The target is a bacterial winged helix-turn-helix transcriptional regulator, or possibly one domain of it. The site takes in its N-terminal tail, a helix with a hydrophobic face and an acidic end, and the loop that follows.

Target sequence: MGIDHESSTPLYVQLAALLRAQIEDGTITKRLPSVKTLSQEHGVSHITAERALTTLKDAGLITPVIGKGYYVAGT

The starting binder, an antibody Fv: VH: EVKLVESGGGLVQPGGSLTLSCATSGFEFRYRPMYWVRQTPEKRLEWVAYISYNGNTKYYSDAVKGRFTISRDNAKNTLFLQMSRLKSEDTAVYYCARRRKKFLLYWGQGTSVTVSS VL: DVVMTQTPLSLPVSLGDQASISCRSSQSLVDSDGDTYLHWYLQKPGQSPKLLIYKVSNRASGVPDRFSGSGSGTDFTLKISRVEAEDLGVYFCSQSLDEPRTTFGGGTKLEIK

Structure prediction before any mutation:
């Protein structure tokens, strides 16, 4: 029950919060899952997954690497 | 402030059952995997059980597999450990714990379980 | 399971002494990410374990610089340069490479002579 599709909180906000938690607890140490993987795992659109990743990037938590996706900042 | 409070420990006879609770606050419990770790009377620390953030994945140490059940209620921010067919070697202080950076950073104060005749 | 062997089991010291605690793992604790997942906890009397050092050598928040960790692969050391009364308790090494199956050394009791 990670992502709640019935919550008034936007799905991309919830997914960003989950990914932030996973970075902090060490579930994700370097490379983040792809947009496709996130969309499939959480039942969200590719646009929602991309907005979640952009939210984390704008917060300085992850960095895009051309051709490789997103990485935890400082790796 | 992250807070973990265990309860439900007590004295129980061999073969008995007991359910431990861990009340949590100060973090988004629904997004965090959780752990039970116990400390024996000899002070040895032993991992007991793990549950994923959504409850879909559970792991147990070989010592407790088949006898203990970890569960969570994300609406109530509460972690549980159902213990059955208790043995004297299950006597320990039981801690709930939360990881950060792939190590256990936050530990509760513990609840004592004594299994004896 | 990854076995953690910790020595000595008891370490009597005088205040101001240097203390050294050894920890050995049954297999390398280096992950594919390049980090080494060996940690140290201190449990003071009547308290739960508290993180002291993470990933070999990184001091947790609020831990004085008289504590230092070192080592690589399977052999690790915790040093206390000048023991103070607040340092007394039981020290545990721990591995978290084999998540969720974290394992702990048997503990080292630091006590005054």
């Amino acid at each position: 029950m990670g992502i709640d599709h019935e919550s008034s909180t936007p799905l991309y906000v919830q997914l960003a919060a989950l990914l932030r938690a996973q970075i902090e607890d060490g579930t994700i140490t370097k490379r983040l899952p792809s947009v496709k993987t996130l969309s499939q795992e959480h039942g969200v659109s590719h646009i929602t997954a991309e907005r979640a990743l952009t939210t984390l990037k704008d917060a300085g938590l992850i960095t895009p690497v051309i051709g490789k996706g997103y990485y935890v900042a400082g790796t | 402030e992250v807070k973990l409070v265990e309860s439900g420990g007590g004295l129980v006879q061999p073969g008995g059952s007991l359910t431990l609770s861990c009340a949590t606050s100060g973090f988004e419990f629904r997004y965090r995997p959780m752990y039970w770790v116990r400390q024996t009377p000899e002070k040895r620390l032993e991992w007991v059980a793990y549950i994923s953030y959504n409850g879909n994945t559970k792991y147990y140490s070989d010592a407790v597999k088949g006898r203990f059940t970890i569960s969570r209620d994300n609406a109530k921010n509460t972690l549980f450990l159902q213990m059955s067919r208790l043995k004297s070697e299950d006597t320990a202080v039981y801690y709930c714990a939360r990881r950060r950076k792939k190590f256990l950073l936050y530990w509760g104060q513990g609840t004592s379980v004594t299994v004896s005749s | 399971d990854v076995v953690m062997t910790q020595t000595p089991l008891s370490l009597p010291v005088s205040l101001g002494d240097q203390a050294s605690i050894s920890c050995r793992s049954s297999q390398s604790l280096v992950d594919s990410d390049g980090d080494t997942y060996l940690h140290w906890y201190l449990q003071k009397p009547g308290q739960s374990p508290k993180l002291l050092i993470y990933k070999v050598s990184n001091r947790a928040s609020g831990v004085p610089d008289r504590f230092s960790g070192s080592g690589s692969g399977t052999d690790f050391t915790l040093k206390i340069s000048r023991v103070e009364a607040e340092d007394l308790g039981v020290y545990f090494c721990s591995q978290s490479l084999d998540e969720p199956r974290t394992t702990f050394g048997g503990g080292t009791k630091l006590e005054i002579k």

Residues are numbered sequentially along each chain, not by an antibody scheme. Every structure here, and every gain, loss or retention of binding, is computed rather than measured. Each variant is built on and compared with the best design so far, called the reference.

## Variant 1: heavy-chain 99

Heavy-chain R99 forms a salt bridge with target D25 and hydrogen-bonds to its backbone and to T27. True or false: R99→K would cost some predicted binding?

Result: False; predicted binding improves, and this becomes the reference. K99 still lies against target D25 and bonds to T27, but gives up the salt bridge and backbone bond, so the contacts do not explain the gain.

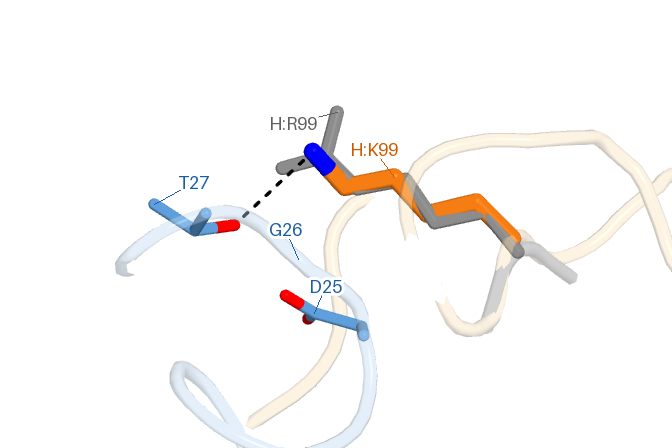
Heavy-chain R99→K, with the old side chain gray, the new one orange, and target D25, G26 and T27 blue. The close-ups each come from a single predicted structure, whose polar contacts are dashed; the text follows the consensus of the predictions, so the two can differ.

## Variant 2: heavy-chain 31 and 105

Heavy-chain Y31 rests on target A17 and L18, while heavy-chain L105 makes no lasting contact. Can we order Y31→W + L105→K without worrying about losing binding?

Result: Yes, binding is expected to improve, and both changes carry forward. W31 also reaches target G2, I3 and Q14, and heavy-chain R30 gains a hydrogen bond to the G2 backbone. K105 stays unengaged. The larger ring plausibly covers the hydrophobic face better, though neither change is tested alone.

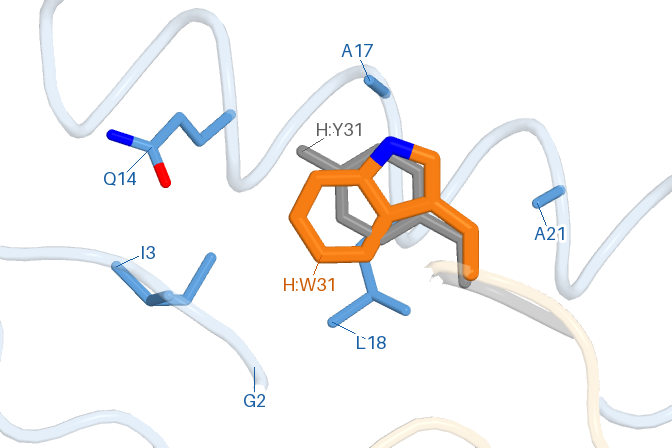
Heavy-chain Y31→W beside target G2, I3, Q14, A17 and L18.

## Variant 3: heavy-chain 32 and 99

Heavy-chain R32 bonds to the backbone of target A21 and pairs with E24; heavy-chain K99 meets target D25 and T27. Does R32→D + K99→N bind more tightly than the reference?

Result: No, far less tightly by prediction. No reliable bound arrangement emerges. Removing positive charges and adding a negative one probably sits badly with the helix's acidic end.

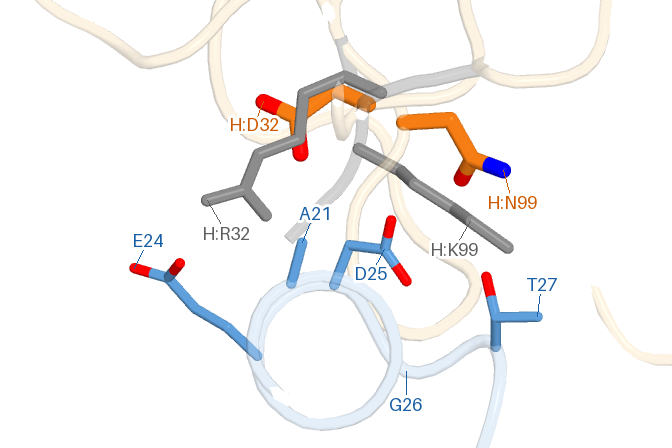
Heavy-chain R32→D + K99→N, overlaid on the reference pose near target A21, E24, D25 and T27.

## Variant 4: heavy-chain 32, light-chain 33

Heavy-chain R32 still engages target A21 and E24, and light-chain D33 hydrogen-bonds with target T29 and K30. What is your verdict on heavy-chain R32→F + light-chain D33→Y: tighter, looser or the same?

Result: Much tighter in the prediction, and the pair enters the reference. F32 lies against target A21, E24 and D25. Y33 leans on target K30, which gains a salt bridge with light-chain D35. Aromatic packing may more than repay the lost polar bonds, but the credit cannot be divided.

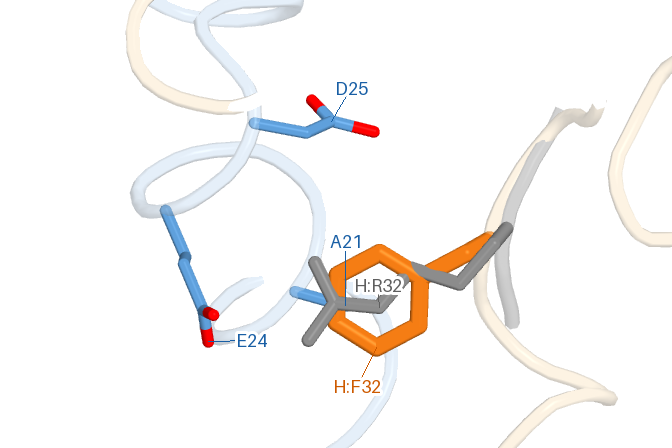
Heavy-chain R32→F beside target A21, E24 and D25.

## Variant 5: heavy-chain 53

Heavy-chain Y53 sits against target G2 and L18. Does Y53→L leave binding better or worse than the reference?

Result: Worse, by a wide computed margin. L53 only grazes those residues. Heavy-chain R30 loses its bond to target G2, and heavy-chain W31 trades target I3 for G2. Leucine seems too short to fill the ring's place and steady the tail.

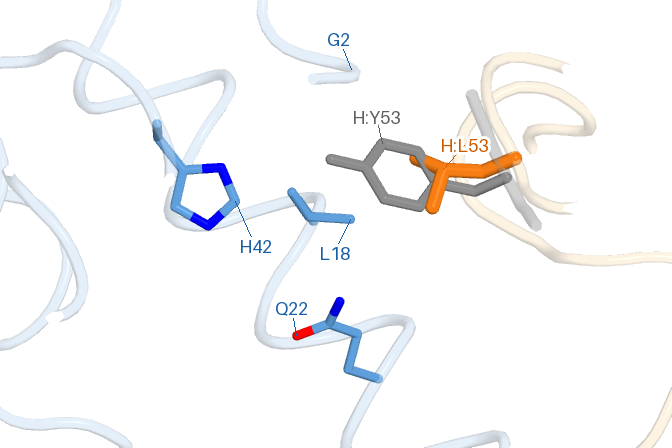
Heavy-chain Y53→L near target G2, L18, Q22 and H42.

## Variant 6: heavy-chain 31 and 99

Heavy-chain W31 covers target I3, Q14, A17 and L18, while heavy-chain K99 touches target D25 and T27. True or false: W31→Y + K99→A would cost some binding?

Result: True, and the predicted loss is large. The complex cannot be placed with confidence. A smaller ring and the removal of lysine's charged, hydrogen-bonding tip could both contribute.

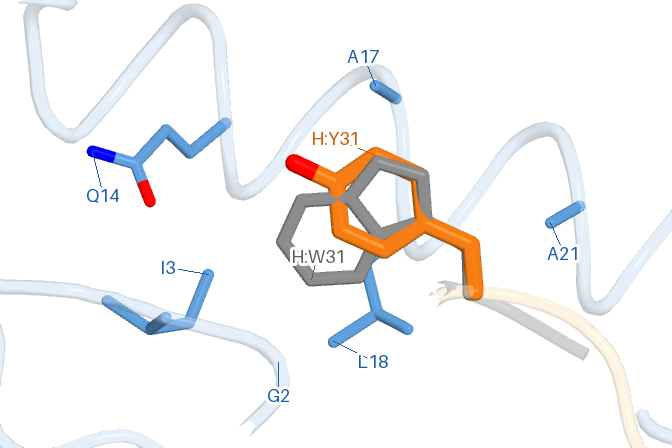
Heavy-chain W31→Y beside target I3, Q14, A17 and L18.

## Variant 7: heavy-chain 98 and 102

Heavy-chain R98 makes a salt bridge with target E24, and heavy-chain K102 bonds backbone to backbone with target D25. Is R98→Y + K102→S safe to order without losing binding?

Result: No, binding is predicted to drop sharply. There is no dependable structure to inspect, but less positive charge facing these acids is a plausible cause.

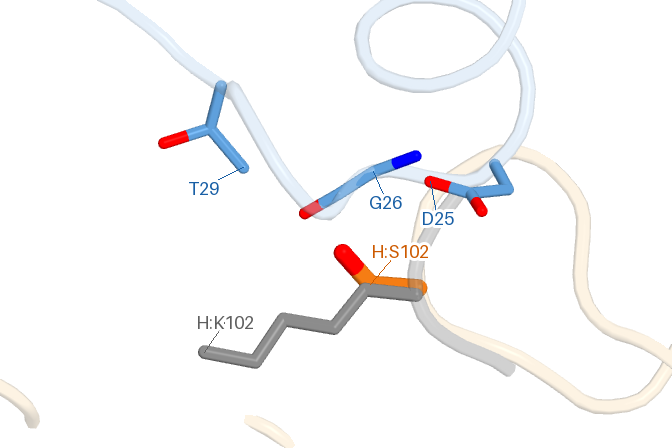
Heavy-chain K102→S, overlaid on the reference pose near target D25, G26 and T29.

## Variant 8: light-chain 33

Light-chain Y33 leans on target K30. Does the Y33→H variant bind more tightly than the reference?

Result: No, about as tightly in the prediction, so the reference keeps tyrosine. H33 also rests on target K30, and heavy-chain W31 picks up target G2. Either ring apparently offers the lysine an adequate surface.

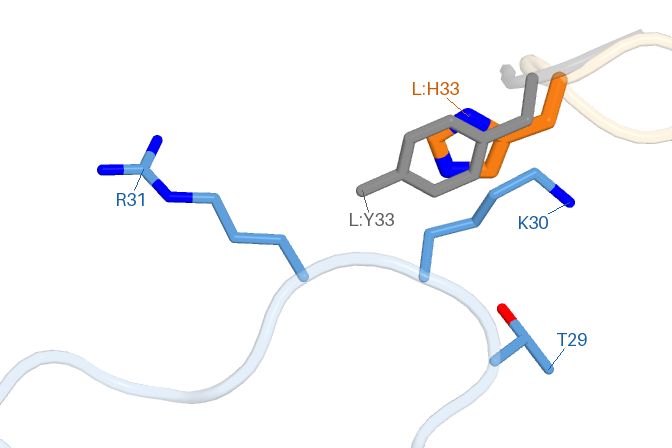
Light-chain Y33→H beside target T29, K30 and R31.

## Variant 9: heavy-chain 31 and 53

Heavy-chain W31 and Y53 both touch target L18 and the tail. Your verdict on W31→G + Y53→F: tighter, looser or the same?

Result: Far looser, as computed, with no settled placement on the target. Glycine removes a whole side chain and phenylalanine only a hydroxyl, making glycine the likelier cause, though this pair cannot establish that.

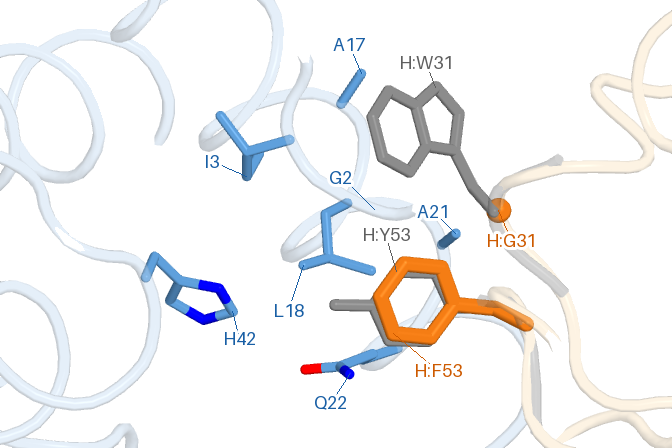
Heavy-chain W31→G + Y53→F, overlaid on the reference pose near target G2, I3, A17 and L18.

## Variant 10: heavy-chain 102

Heavy-chain K102 holds target D25 through a bond between their backbones. Is binding better or worse after K102→Q?

Result: Much worse, by prediction. Q102 touches target T29 and loses the D25 bond. Lysine may help position the loop, perhaps through attraction to the acidic patch, so even a backbone contact can depend on the side chain.

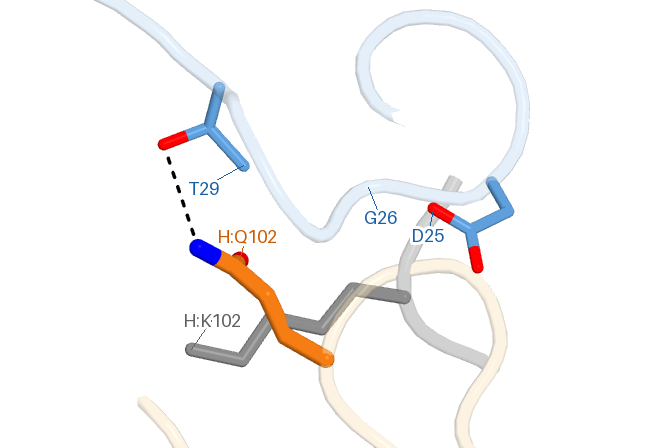
Heavy-chain K102→Q near target D25, G26 and T29.

## Variant 11: heavy-chain 31

Heavy-chain W31 spans target I3, Q14, A17 and L18. True or false: W31→V would give up some binding?

Result: True; modelled binding falls steeply. V31 reaches only target L18 and A21, and heavy-chain R100 loses its salt bridge with target E24. Being hydrophobic seems insufficient here without the breadth to span helix and tail.

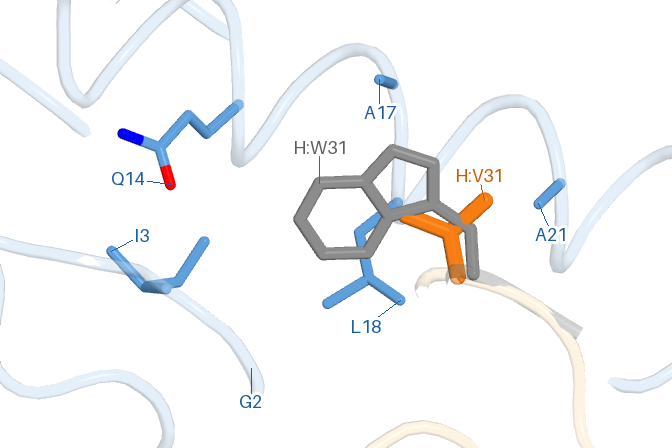
Heavy-chain W31→V beside target I3, Q14, A17, L18 and A21.

## Variant 12: heavy-chain 30 and 53

Heavy-chain R30 bonds to the backbone of target G2, and heavy-chain Y53 covers target G2 and L18. Can we order R30→K + Y53→S and count on keeping binding?

Result: No, a large drop is expected. Heavy-chain K30 finds no stable partner, and S53 merely brushes target L18. Both shorter side chains probably loosen the hold on the tail.

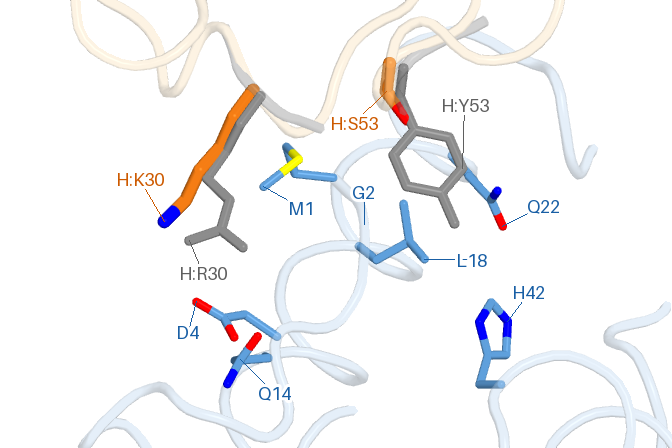
Heavy-chain R30→K + Y53→S near target M1, G2, D4 and L18.

## Variant 13: heavy-chain 30 and 32

Heavy-chain R30 holds target G2, while heavy-chain F32 lies across target A21, E24 and D25. Does R30→I + F32→D bind more tightly than the reference?

Result: No, predicted binding is far weaker, and the bound geometry is uncertain. Isoleucine's side chain cannot donate a hydrogen bond, and aspartate would face the target's acids; either could be responsible.

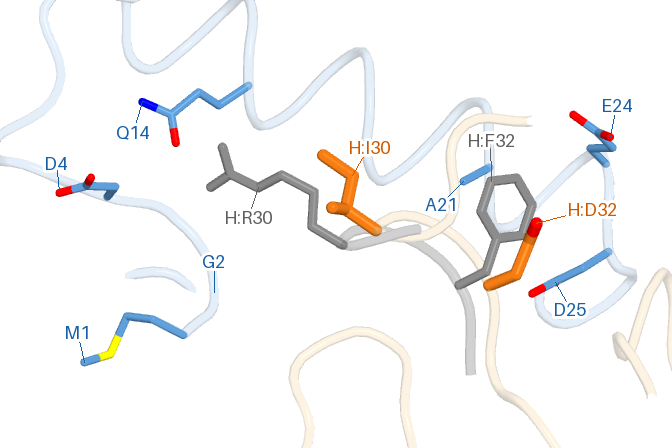
Heavy-chain R30→I + F32→D, overlaid on the reference pose near target G2, A21, E24 and D25.

## Variant 14: heavy-chain 30 and 32 again

Start again with heavy-chain R30 on target G2 and heavy-chain F32 on the helix's end. Is R30→N + F32→L tighter, looser or the same?

Result: Much looser in the prediction. N30 has no persistent contact, and L32 touches target A21, Q22 and D25. Heavy-chain W31 and Y53 gain hydrogen bonds to target Q22 and H42 respectively, while heavy-chain N54 leaves target M1. The binder appears to shift away from the tail, and the new bonds evidently do not compensate.

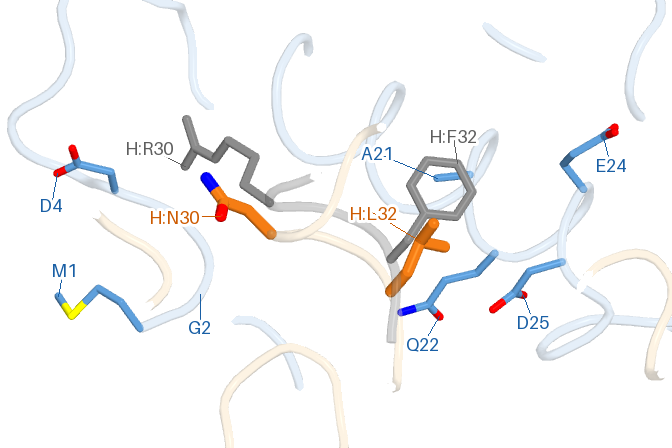
Heavy-chain R30→N + F32→L near target G2, A21, Q22, E24 and D25.

## Variant 15: heavy-chain 101

The backbone of heavy-chain K101 hydrogen-bonds with those of target E24 and D25. Does K101→N leave binding better or worse?

Result: Neither; computed binding looks about equal, and the reference stands. N101 keeps those bonds, and heavy-chain R100 adds packing against target E24. This position seems to work mainly through its backbone.

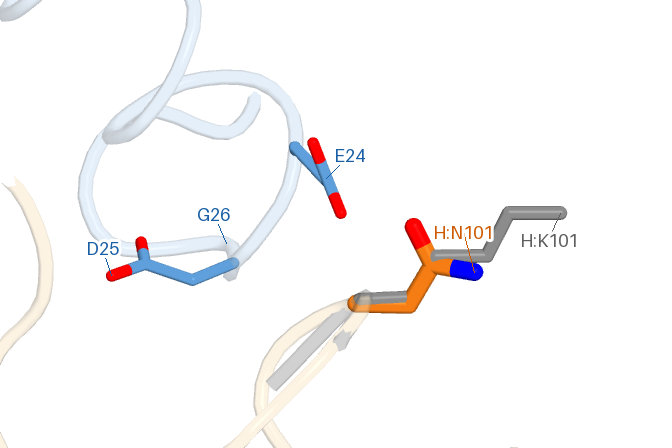
Heavy-chain K101→N beside target E24, D25 and G26.

## What this target wants

The best design is variant 4, carrying heavy-chain Y31→W + R32→F + R99→K + L105→K and light-chain D33→Y. It is predicted to bind far better than the start, with a confidently modelled interface.

Its sequence: VH: EVKLVESGGGLVQPGGSLTLSCATSGFEFRWFPMYWVRQTPEKRLEWVAYISYNGNTKYYSDAVKGRFTISRDNAKNTLFLQMSRLKSEDTAVYYCARKRKKFLKYWGQGTSVTVSS VL: DVVMTQTPLSLPVSLGDQASISCRSSQSLVDSYGDTYLHWYLQKPGQSPKLLIYKVSNRASGVPDRFSGSGSGTDFTLKISRVEAEDLGVYFCSQSLDEPRTTFGGGTKLEIK

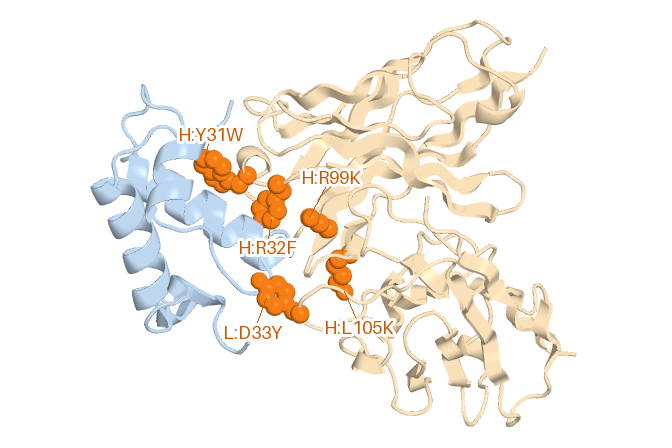
The whole final complex, with the target pale blue, the binder pale orange, and side chains that differ from the start as orange spheres.

Against the target's tail and helix face, the predictions favor heavy-chain aromatics: tryptophan at 31, tyrosine at 53 and phenylalanine at 32, with R30 bonding to target G2 and N54 touching target M1. Single changes support the choices at 31 and 53, whereas 30 and 32 are tested only in pairs.

Around target E24, D25 and T27, they favor a positive heavy-chain CDR3 loop, with R98 and R100 supplying salt bridges and lysine at 99 and 102. Heavy-chain 101 accepts lysine or asparagine. At target K30, light-chain 33 accepts tyrosine or histidine, alongside the salt bridge from light-chain D35.

The predictions argue against shrinking the heavy-chain aromatics or replacing heavy-chain K102 with a neutral residue. On the evidence of paired changes, they also discourage an acid at heavy-chain 32 and the loss of charge at 98 or 99.